# Nanobody mutations against a HicB family antitoxin

The target is a type II toxin-antitoxin system HicB family antitoxin from Euryarchaeota.

Target sequence: MPEVLLNLKIEKLEEGGYLATSEELQGLVAQGRTIAETLEIAQDVARKLIESYQEHGDPLPFDLSETEANTKYSVKIPVGVV

Starting nanobody, numbered sequentially along the chain: QVQLVESGGGLVQAGGSLRLSCAASGSTFSFYLIGWYRQAPGKQRELVAAIVLDHNIVYADSVKGRFTLSRDNAKNTVYLQMNSLKPEDTAVYYCNVVDDGVYWGQGTQVTVSS

In silico complex, binder last:
């Protein structure tokens, strides 16, 4: 299964929780209680949207490309502490 | 299984109003998201307005202040009130539900003439 990398915008909501959106995949909207939950939901919604768009023949804003060997990524991850 | 039926599209002059309806059937009205997307020719589907986590309503920046999303849980129906319509609002409008899967309606054409 190839992977695509999407840039997400995460916004903390006044009422609590977090909203994720993407300029690359217009229509991706997800909300969760923590950043970690929001990312998980966003990934699931994005996968389902991409699969649905491909089934209907709708255009995607990106190619499903393989990552080249030795590509390095730097990311921040949310870590829940109790 | 969720089935979605849209209605209310049509031709309207710029500055006019339309109200779209989406009736949901086949399951309980529980979801990550229910709302409206639109697609102009040659473009990807974009979010217009949606209810997220049963209470939070999100609007695309291009429609804020002009469109209002609402729902009637007794009828399992959501509505999109579209005011001050512009030619760039011309698109096929799709009702959408996201829960265990992604469900789309068949789409309703909205055409705004100048």
């Amino acid at each position: 299964m190839p992977e695509v990398l999407l840039n997400l915008k995460i916004e903390k909501l006044e009422e609590g929780g977090y909203l994720a959106t993407s300029e690359e995949l217009q229509g991706l909207v997800a909300q969760g209680r923590t950043i970690a939950e929001t990312l998980e939901i966003a990934q699931d919604v994005a996968r389902k949207l991409i699969e649905s768009y491909q089934e209907h023949g709708d255009p995607l804003p990106f190619d499903l490309s393989e990552t080249e060997a030795n590509t390095k990524y730097s990311v921040k991850i949310p870590v829940g502490v109790v | 299984q969720v089935q979605l039926v849209e209605s209310g599209g049509g031709l309207v002059q710029a500055g006019g109003s339309l109200r779209l309806s989406c009736a949901a059937s086949g399951s309980t009205f529980s979801f990550y998201l229910i709302g409206w997307y639109r697609q102009a020719p040659g473009k990807q589907r974009e979010l217009v307005a949606a209810i997220v986590l049963d209470h939070n309503i999100v609007y695309a920046d291009s429609v804020k202040g002009r469109f209002t999303l609402s729902r009637d849980n007794a009828k399992n129906t959501v509505y999109l009130q579209m005011n001050s319509l512009k030619p760039e609002d011309t698109a096929v409008y799709y009702c959408n539900v996201v829960d265990d899967g992604v469900y789309w309606g068949q789409g309703t054409q909205v055409t705004v003439s100048s």

All structures and effects on binding described here come from computation, and none has been measured experimentally.

## D to E at position 99

Changing D to E at position 99 of the binder's CDR3 is predicted to be harmful. The mutation keeps the negative charge and adds a methylene group. Neither version can be placed reliably on the target, so contacts cannot explain the difference. The starting design remains the baseline.

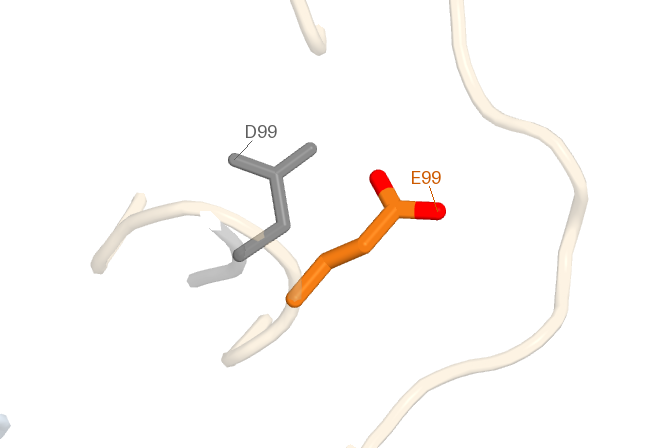
D to E at position 99, with no target residue near enough to draw; close-ups show old side chains in gray, new ones in orange and target residues in blue. In every panel, a dashed line is a polar contact in that particular model; some don't hold up in repeat predictions, and the text doesn't count them.

## L to F at position 33, V to E at 52, L to I at 53

With L to F at position 33 in CDR1, and V to E at 52 and L to I at 53 in CDR2, the nanobody is predicted to bind more weakly. An aromatic ring, a charge and altered branching arrive together, and the pose stays too uncertain to separate their effects. None is kept.

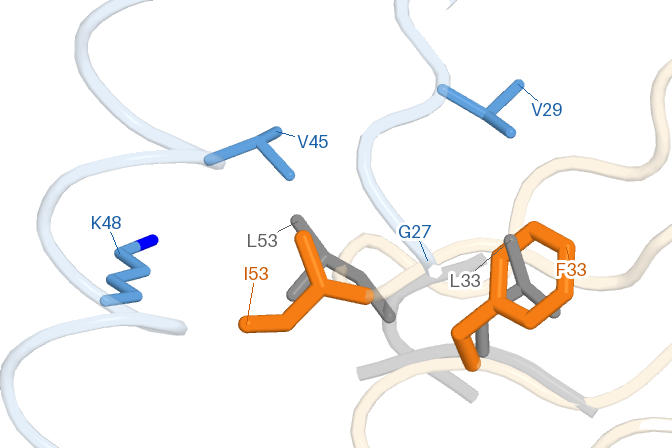
L to F at position 33 and L to I at 53 with target G27, V29, V45 and K48, the old binder overlaid on the new pose.

## L to Y at position 53, V to Q at 102

Pairing L to Y at position 53 with V to Q at 102, in CDR3, is predicted to be harmful. Both mutations replace an aliphatic side chain with a larger one capable of hydrogen bonding, but no dependable interface emerges to explain the result. The baseline stands.

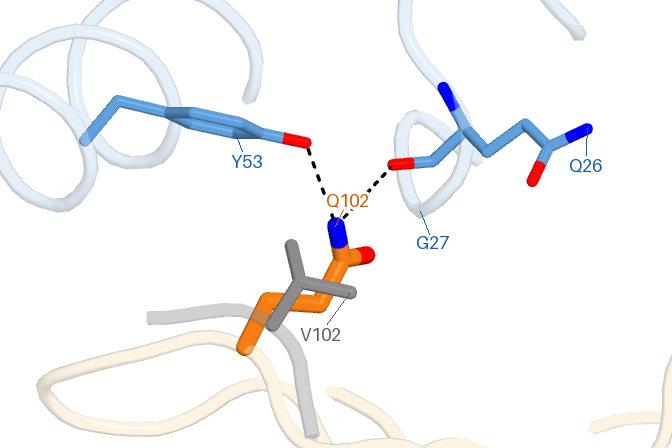
V to Q at position 102 with target Q26, G27 and Y53, the old binder overlaid on the new pose.

## L to Q at position 33, L to G at 53

The combination of L to Q at position 33 and L to G at 53 is predicted to be helpful. The nanobody now settles into a defined pose, with its Q33 lightly brushing target loop residues G27 and V29 and its G53 making no lasting contact. A polar amide may suit the loop's exposed backbone, or removing the side chain at 53 may give CDR2 room. Both mutations enter the baseline.

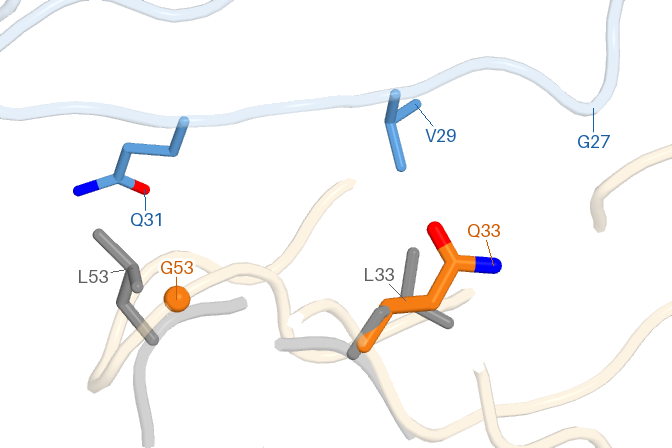
L to Q at position 33 and L to G at 53, with target G27, V29 and Q31.

## V to N at position 52, N to G at 56, V to L at 58

This step changes V to N at position 52, N to G at 56 and V to L at 58, and is predicted to weaken binding. In the baseline, binder V52 rests against target V29, A30 and Q31, binder N56 hydrogen-bonds to target Q31, and binder V58 meets target L19. Altering these CDR2 contacts together leaves the pose uncertain, with no single mutation identifiable as the cause. The set is discarded.

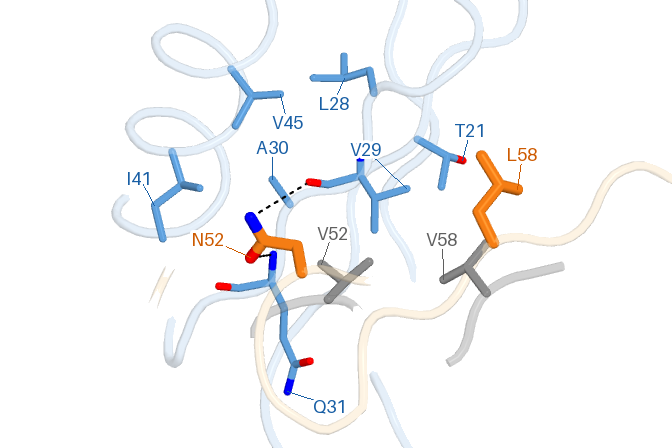
V to N at position 52 and V to L at 58, with target residues including T21, V29, A30 and Q31.

## D to A at position 54, V to N at 98, D to G at 100

Weaker binding is predicted for D to A at position 54, V to N at 98 and D to G at 100. Binder D54 has no persistent partner and D100 only grazes target K48, but binder V98 sits against V45 on a target helix. An amide may be a poor match for that nonpolar surface, although the variant's pose is too unreliable to confirm this. The baseline is retained.

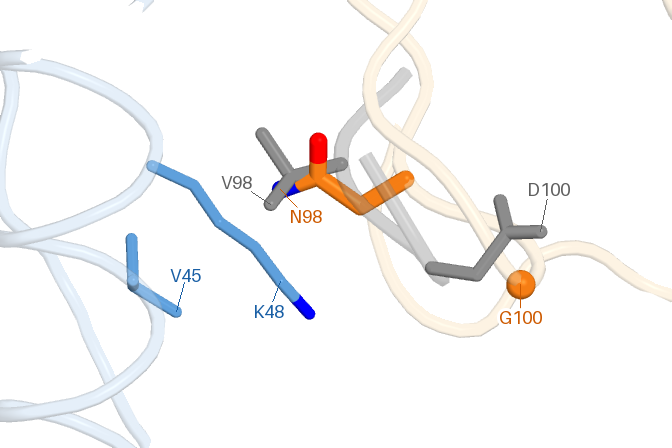
V to N at position 98 and D to G at 100 with target V45 and K48, the variant overlaid on the earlier pose.

## Y to K at position 32, V to M at 52, V to F at 58

Together, Y to K at position 32, V to M at 52 and V to F at 58 are predicted to be harmful. Binder Y32 lies against target I41 and V45 and hydrogen-bonds to target D44. Lysine could pair with that acid but lacks the ring's flat surface, and the larger residues at 52 and 58 may crowd the target's strands. The pose loses definition, and the mutations are dropped.

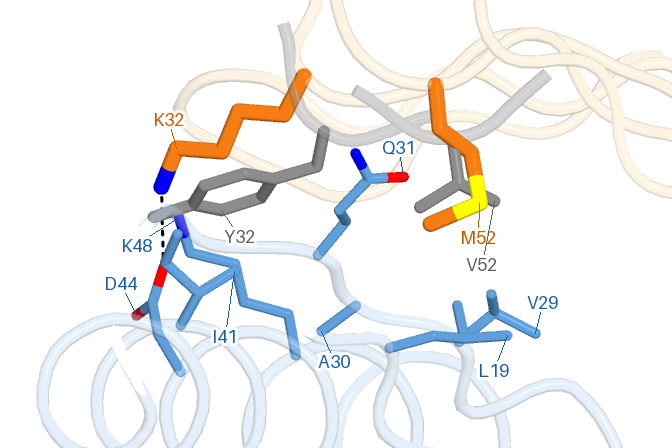
Y to K at position 32 and V to M at 52, with target residues including V29, Q31, I41 and D44.

## D to R at position 54

On its own, D to R at position 54 is predicted to be harmless, leaving binding about the same. Neither side chain holds a contact with the target, which may be why reversing the charge matters so little in this background. The baseline keeps D54.

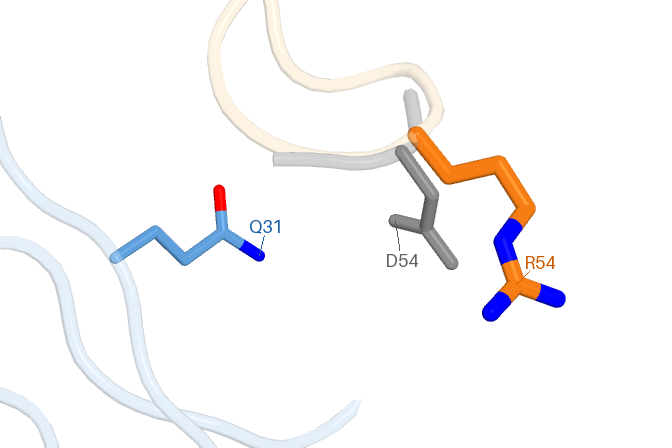
D to R at position 54, with target Q31.

## V to S at position 52, H to G at 55, V to I at 58

A variant carrying V to S at position 52, H to G at 55 and V to I at 58 is predicted to bind more weakly. Serine offers less surface than valine to target V29, A30 and Q31, glycine removes a marginal contact with target E15, and isoleucine adds bulk beside target L19. Any of these could contribute, as the variant has no trustworthy pose. None carries forward.

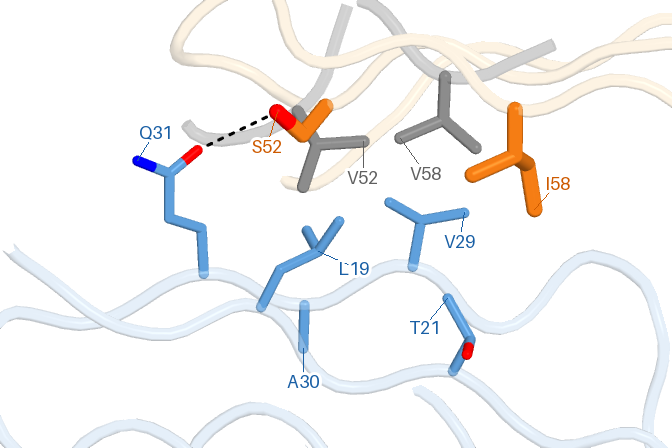
V to S at position 52 and V to I at 58, with target L19, T21, V29, A30 and Q31.

## T to E at position 28, D to R at 54

Combining T to E at position 28, in CDR1, with D to R at 54 is predicted to be harmful. The pose becomes uncertain even though neither original residue steadily engages the target, so lost side-chain contacts offer no explanation. Since R54 alone is tolerated, suspicion falls on binder E28 or on the pairing. The baseline is unchanged.

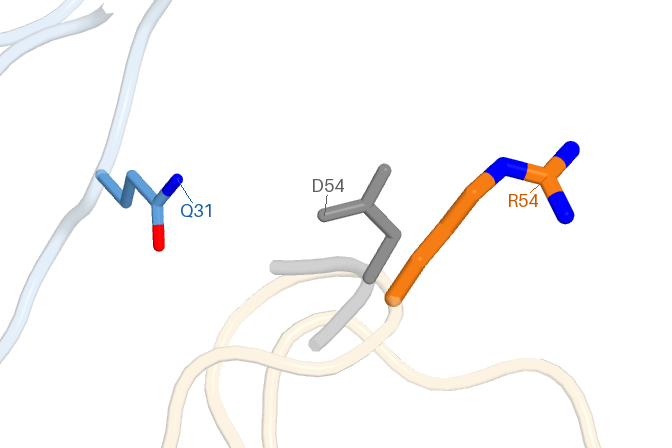
D to R at position 54 in the double mutant, with target Q31.

## Y to F at position 32, V to D at 98, D to R at 99

The set of Y to F at position 32, V to D at 98 and D to R at 99 is predicted to be very harmful. Phenylalanine lacks the hydroxyl for bonding to target D44, and aspartate puts a charge where valine meets target V45. Binder D99 bonds to target K48 through its backbone, so arginine there could bring like charges together. These are plausible causes only, because the variant cannot be positioned reliably. It is set aside.

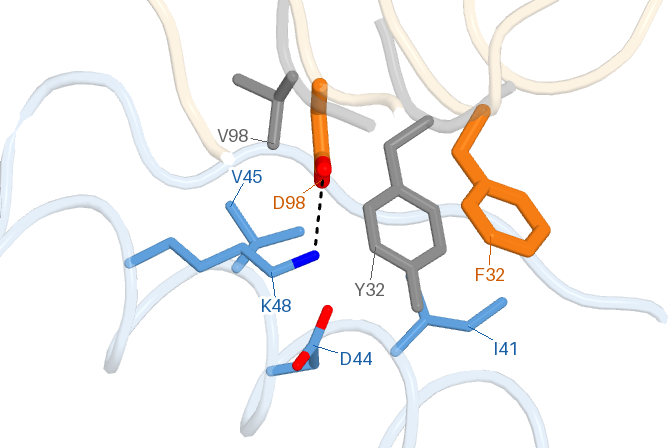
Y to F at position 32 and V to D at 98, with target I41, D44, V45 and K48.

## V to A at position 52, V to I at 58

Changing V to A at position 52 and V to I at 58 is predicted to weaken binding. Both sites stay nonpolar, yet the pose is no longer well defined. Alanine may cover target V29, A30 and Q31 too sparsely, or isoleucine may fit poorly beside target L19. Both valines stay in the baseline.

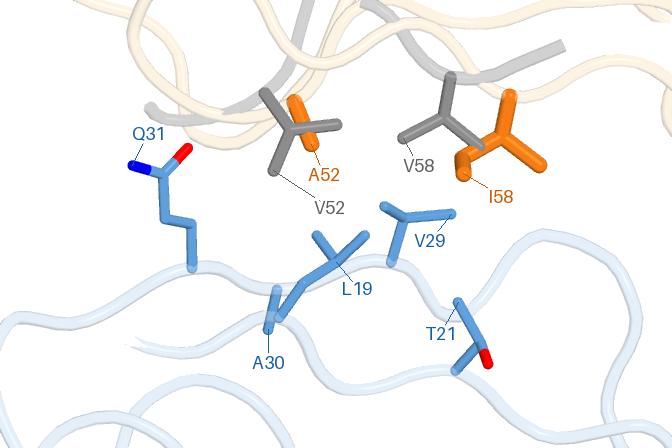
V to A at position 52 and V to I at 58, with target L19, T21, V29, A30 and Q31.

## V to N at position 52, D to R at 54, I to T at 57

With V to N at position 52, D to R at 54 and I to T at 57, the nanobody is predicted to bind more tightly. Binder N52 keeps valine's contact with target V29 and adds hydrogen bonds to that residue's backbone and to target Q31. Binder R54 now lies against target Q31, and binder T57 just reaches target V29. Binder Q33 also gains bonds to the backbone of target G27 and V29, while framework Y37 and Q44 lose contact with target G27 and P61, respectively.

The amides appear to satisfy exposed backbone groups, though no mutation can take sole credit. N52 also occurs in an earlier, unfavorable set, so its context probably matters. All three mutations join the baseline.

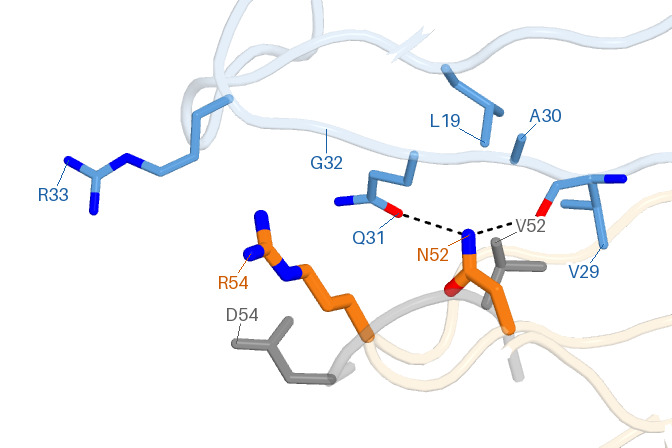
V to N at position 52 and D to R at 54, with target residues including V29, A30, Q31 and R33.

## N to G at position 56

The single mutation N to G at position 56 is predicted to be very helpful. Asparagine contacts target L19 and hydrogen-bonds to target Q31, whereas glycine bonds to Q31 through its own backbone. Its small size and flexibility may let CDR2 fit the target strand more closely. The gain comes despite binder R54 approaching the like-charged target R33 and binder A50 losing contact with target G27. G56 is kept, and its contrast with the earlier set containing it again suggests that neighboring residues matter.

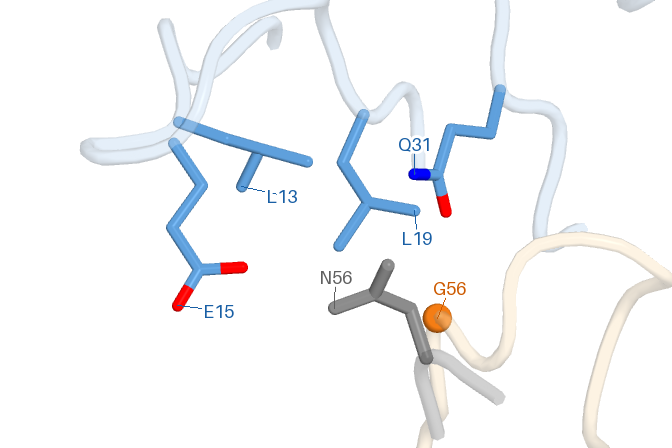
N to G at position 56, with target L13, E15, L19 and Q31.

## G to S at position 53, V to L at 58, G to T at 101

Tighter binding is predicted for G to S at position 53, V to L at 58 and G to T at 101. Binder V58, by now against target T21 and V29, gives way to a leucine lying on G27 and V29, perhaps aided by its longer reach. Binder S53 and T101 have no lasting partners, and the faint contact of G101 with target K48 disappears. Elsewhere, binder R54 forms a salt bridge with target E37, and the backbone of framework R45 bonds to target Q26. The benefit belongs to the set, which becomes the baseline.

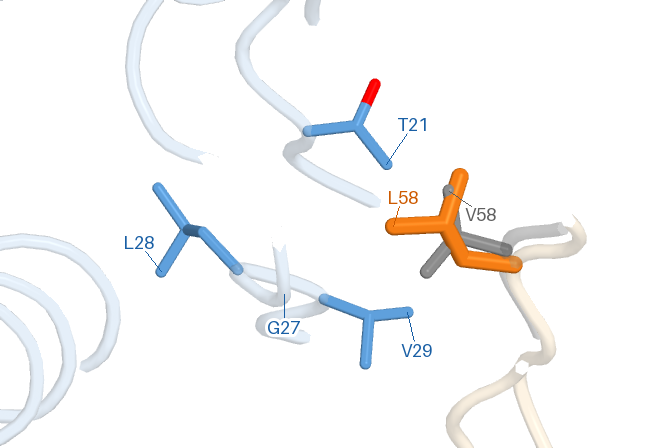
V to L at position 58, with target T21, G27, L28 and V29.

## N to F at position 52, R to K at 54, D to N at 100

Introducing N to F at position 52, R to K at 54 and D to N at 100 is predicted to be very harmful. Phenylalanine cannot reproduce asparagine's hydrogen bonds to target V29 and Q31. Lysine stays positive but may not match arginine's contacts with target Q31, G32 and E37, while position 100 loses its charge near target K48. With the pose now uncertain, these explanations remain inferences. The baseline is retained.

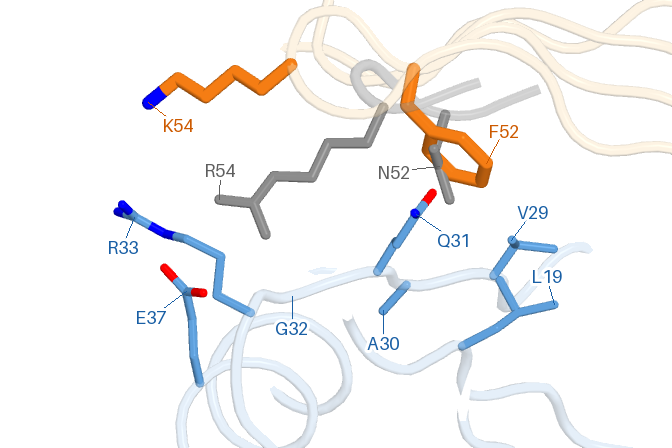
N to F at position 52 and R to K at 54, with target residues including V29, Q31, G32 and E37.

## N to R at position 52, L to G at 58, D to A at 99

After N to R at position 52, L to G at 58 and D to A at 99, the nanobody is predicted to bind much more weakly. Arginine may be too long for asparagine's site at target V29 and Q31, and glycine removes the side chain covering target G27 and V29. Alanine could in principle preserve the backbone bond to target K48, but no reliable pose remains to show it. These mutations are not adopted.

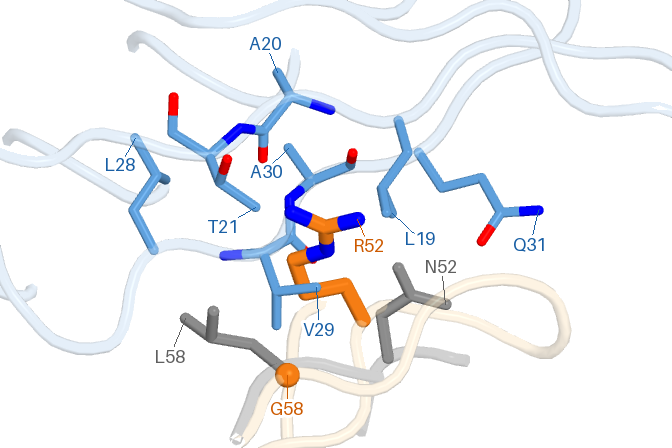
N to R at position 52 and L to G at 58 with target residues including T21, V29 and Q31, the variant overlaid on the earlier pose.

## The resulting design and what the predictions favor

The best design carries Q33, N52, S53, R54, G56, T57, L58 and T101. It has a confidently modelled interface and is predicted to bind much more tightly than the starting nanobody.

Final sequence: QVQLVESGGGLVQAGGSLRLSCAASGSTFSFYQIGWYRQAPGKQRELVAAINSRHGTLYADSVKGRFTLSRDNAKNTVYLQMNSLKPEDTAVYYCNVVDDTVYWGQGTQVTVSS

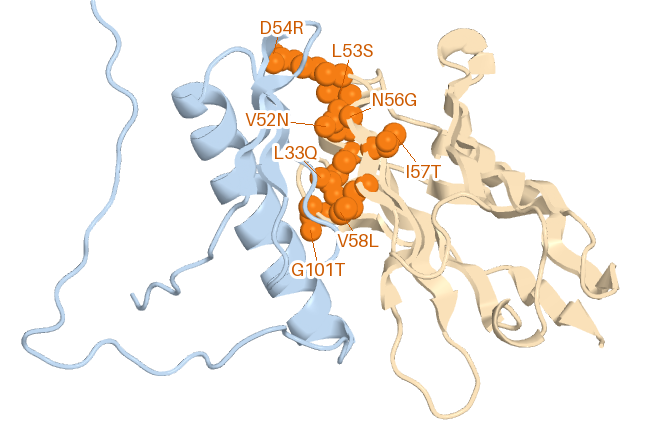
The whole final complex, with the target pale blue, the binder pale orange and side chains that differ from the start as orange spheres.

Along the target's loop and strand from G27 to Q31, the predictions favor amides at binder positions 33 and 52 that bond to exposed backbone, leucine at 58 over G27 and V29, and a positive arginine at 54 reaching E37. Glycine at 56, bonding through its backbone to target Q31, is the only improvement isolated as a single mutation.

Against the target's helical surface, the favored design keeps Y32, with a ring for target I41 and V45 and a hydroxyl for D44. Its nonpolar V98 and V102 lie against target K48 and L49, and the backbone of its D99 bonds to K48. The framework also contributes: binder Y37 and W104 hydrogen-bond to target Y53 and S52, respectively, binder R45 pairs with target D58, and binder L47 rests on target Q26 and G27.

The predictions argue against bulky or charged residues at binder position 52, polar ones at 98, and replacing Y32 or D99. These cautions rest mostly on combined mutations, and because N52, G56 and L58 fare differently in different backgrounds, CDR2 substitutions are best judged together with their neighbors.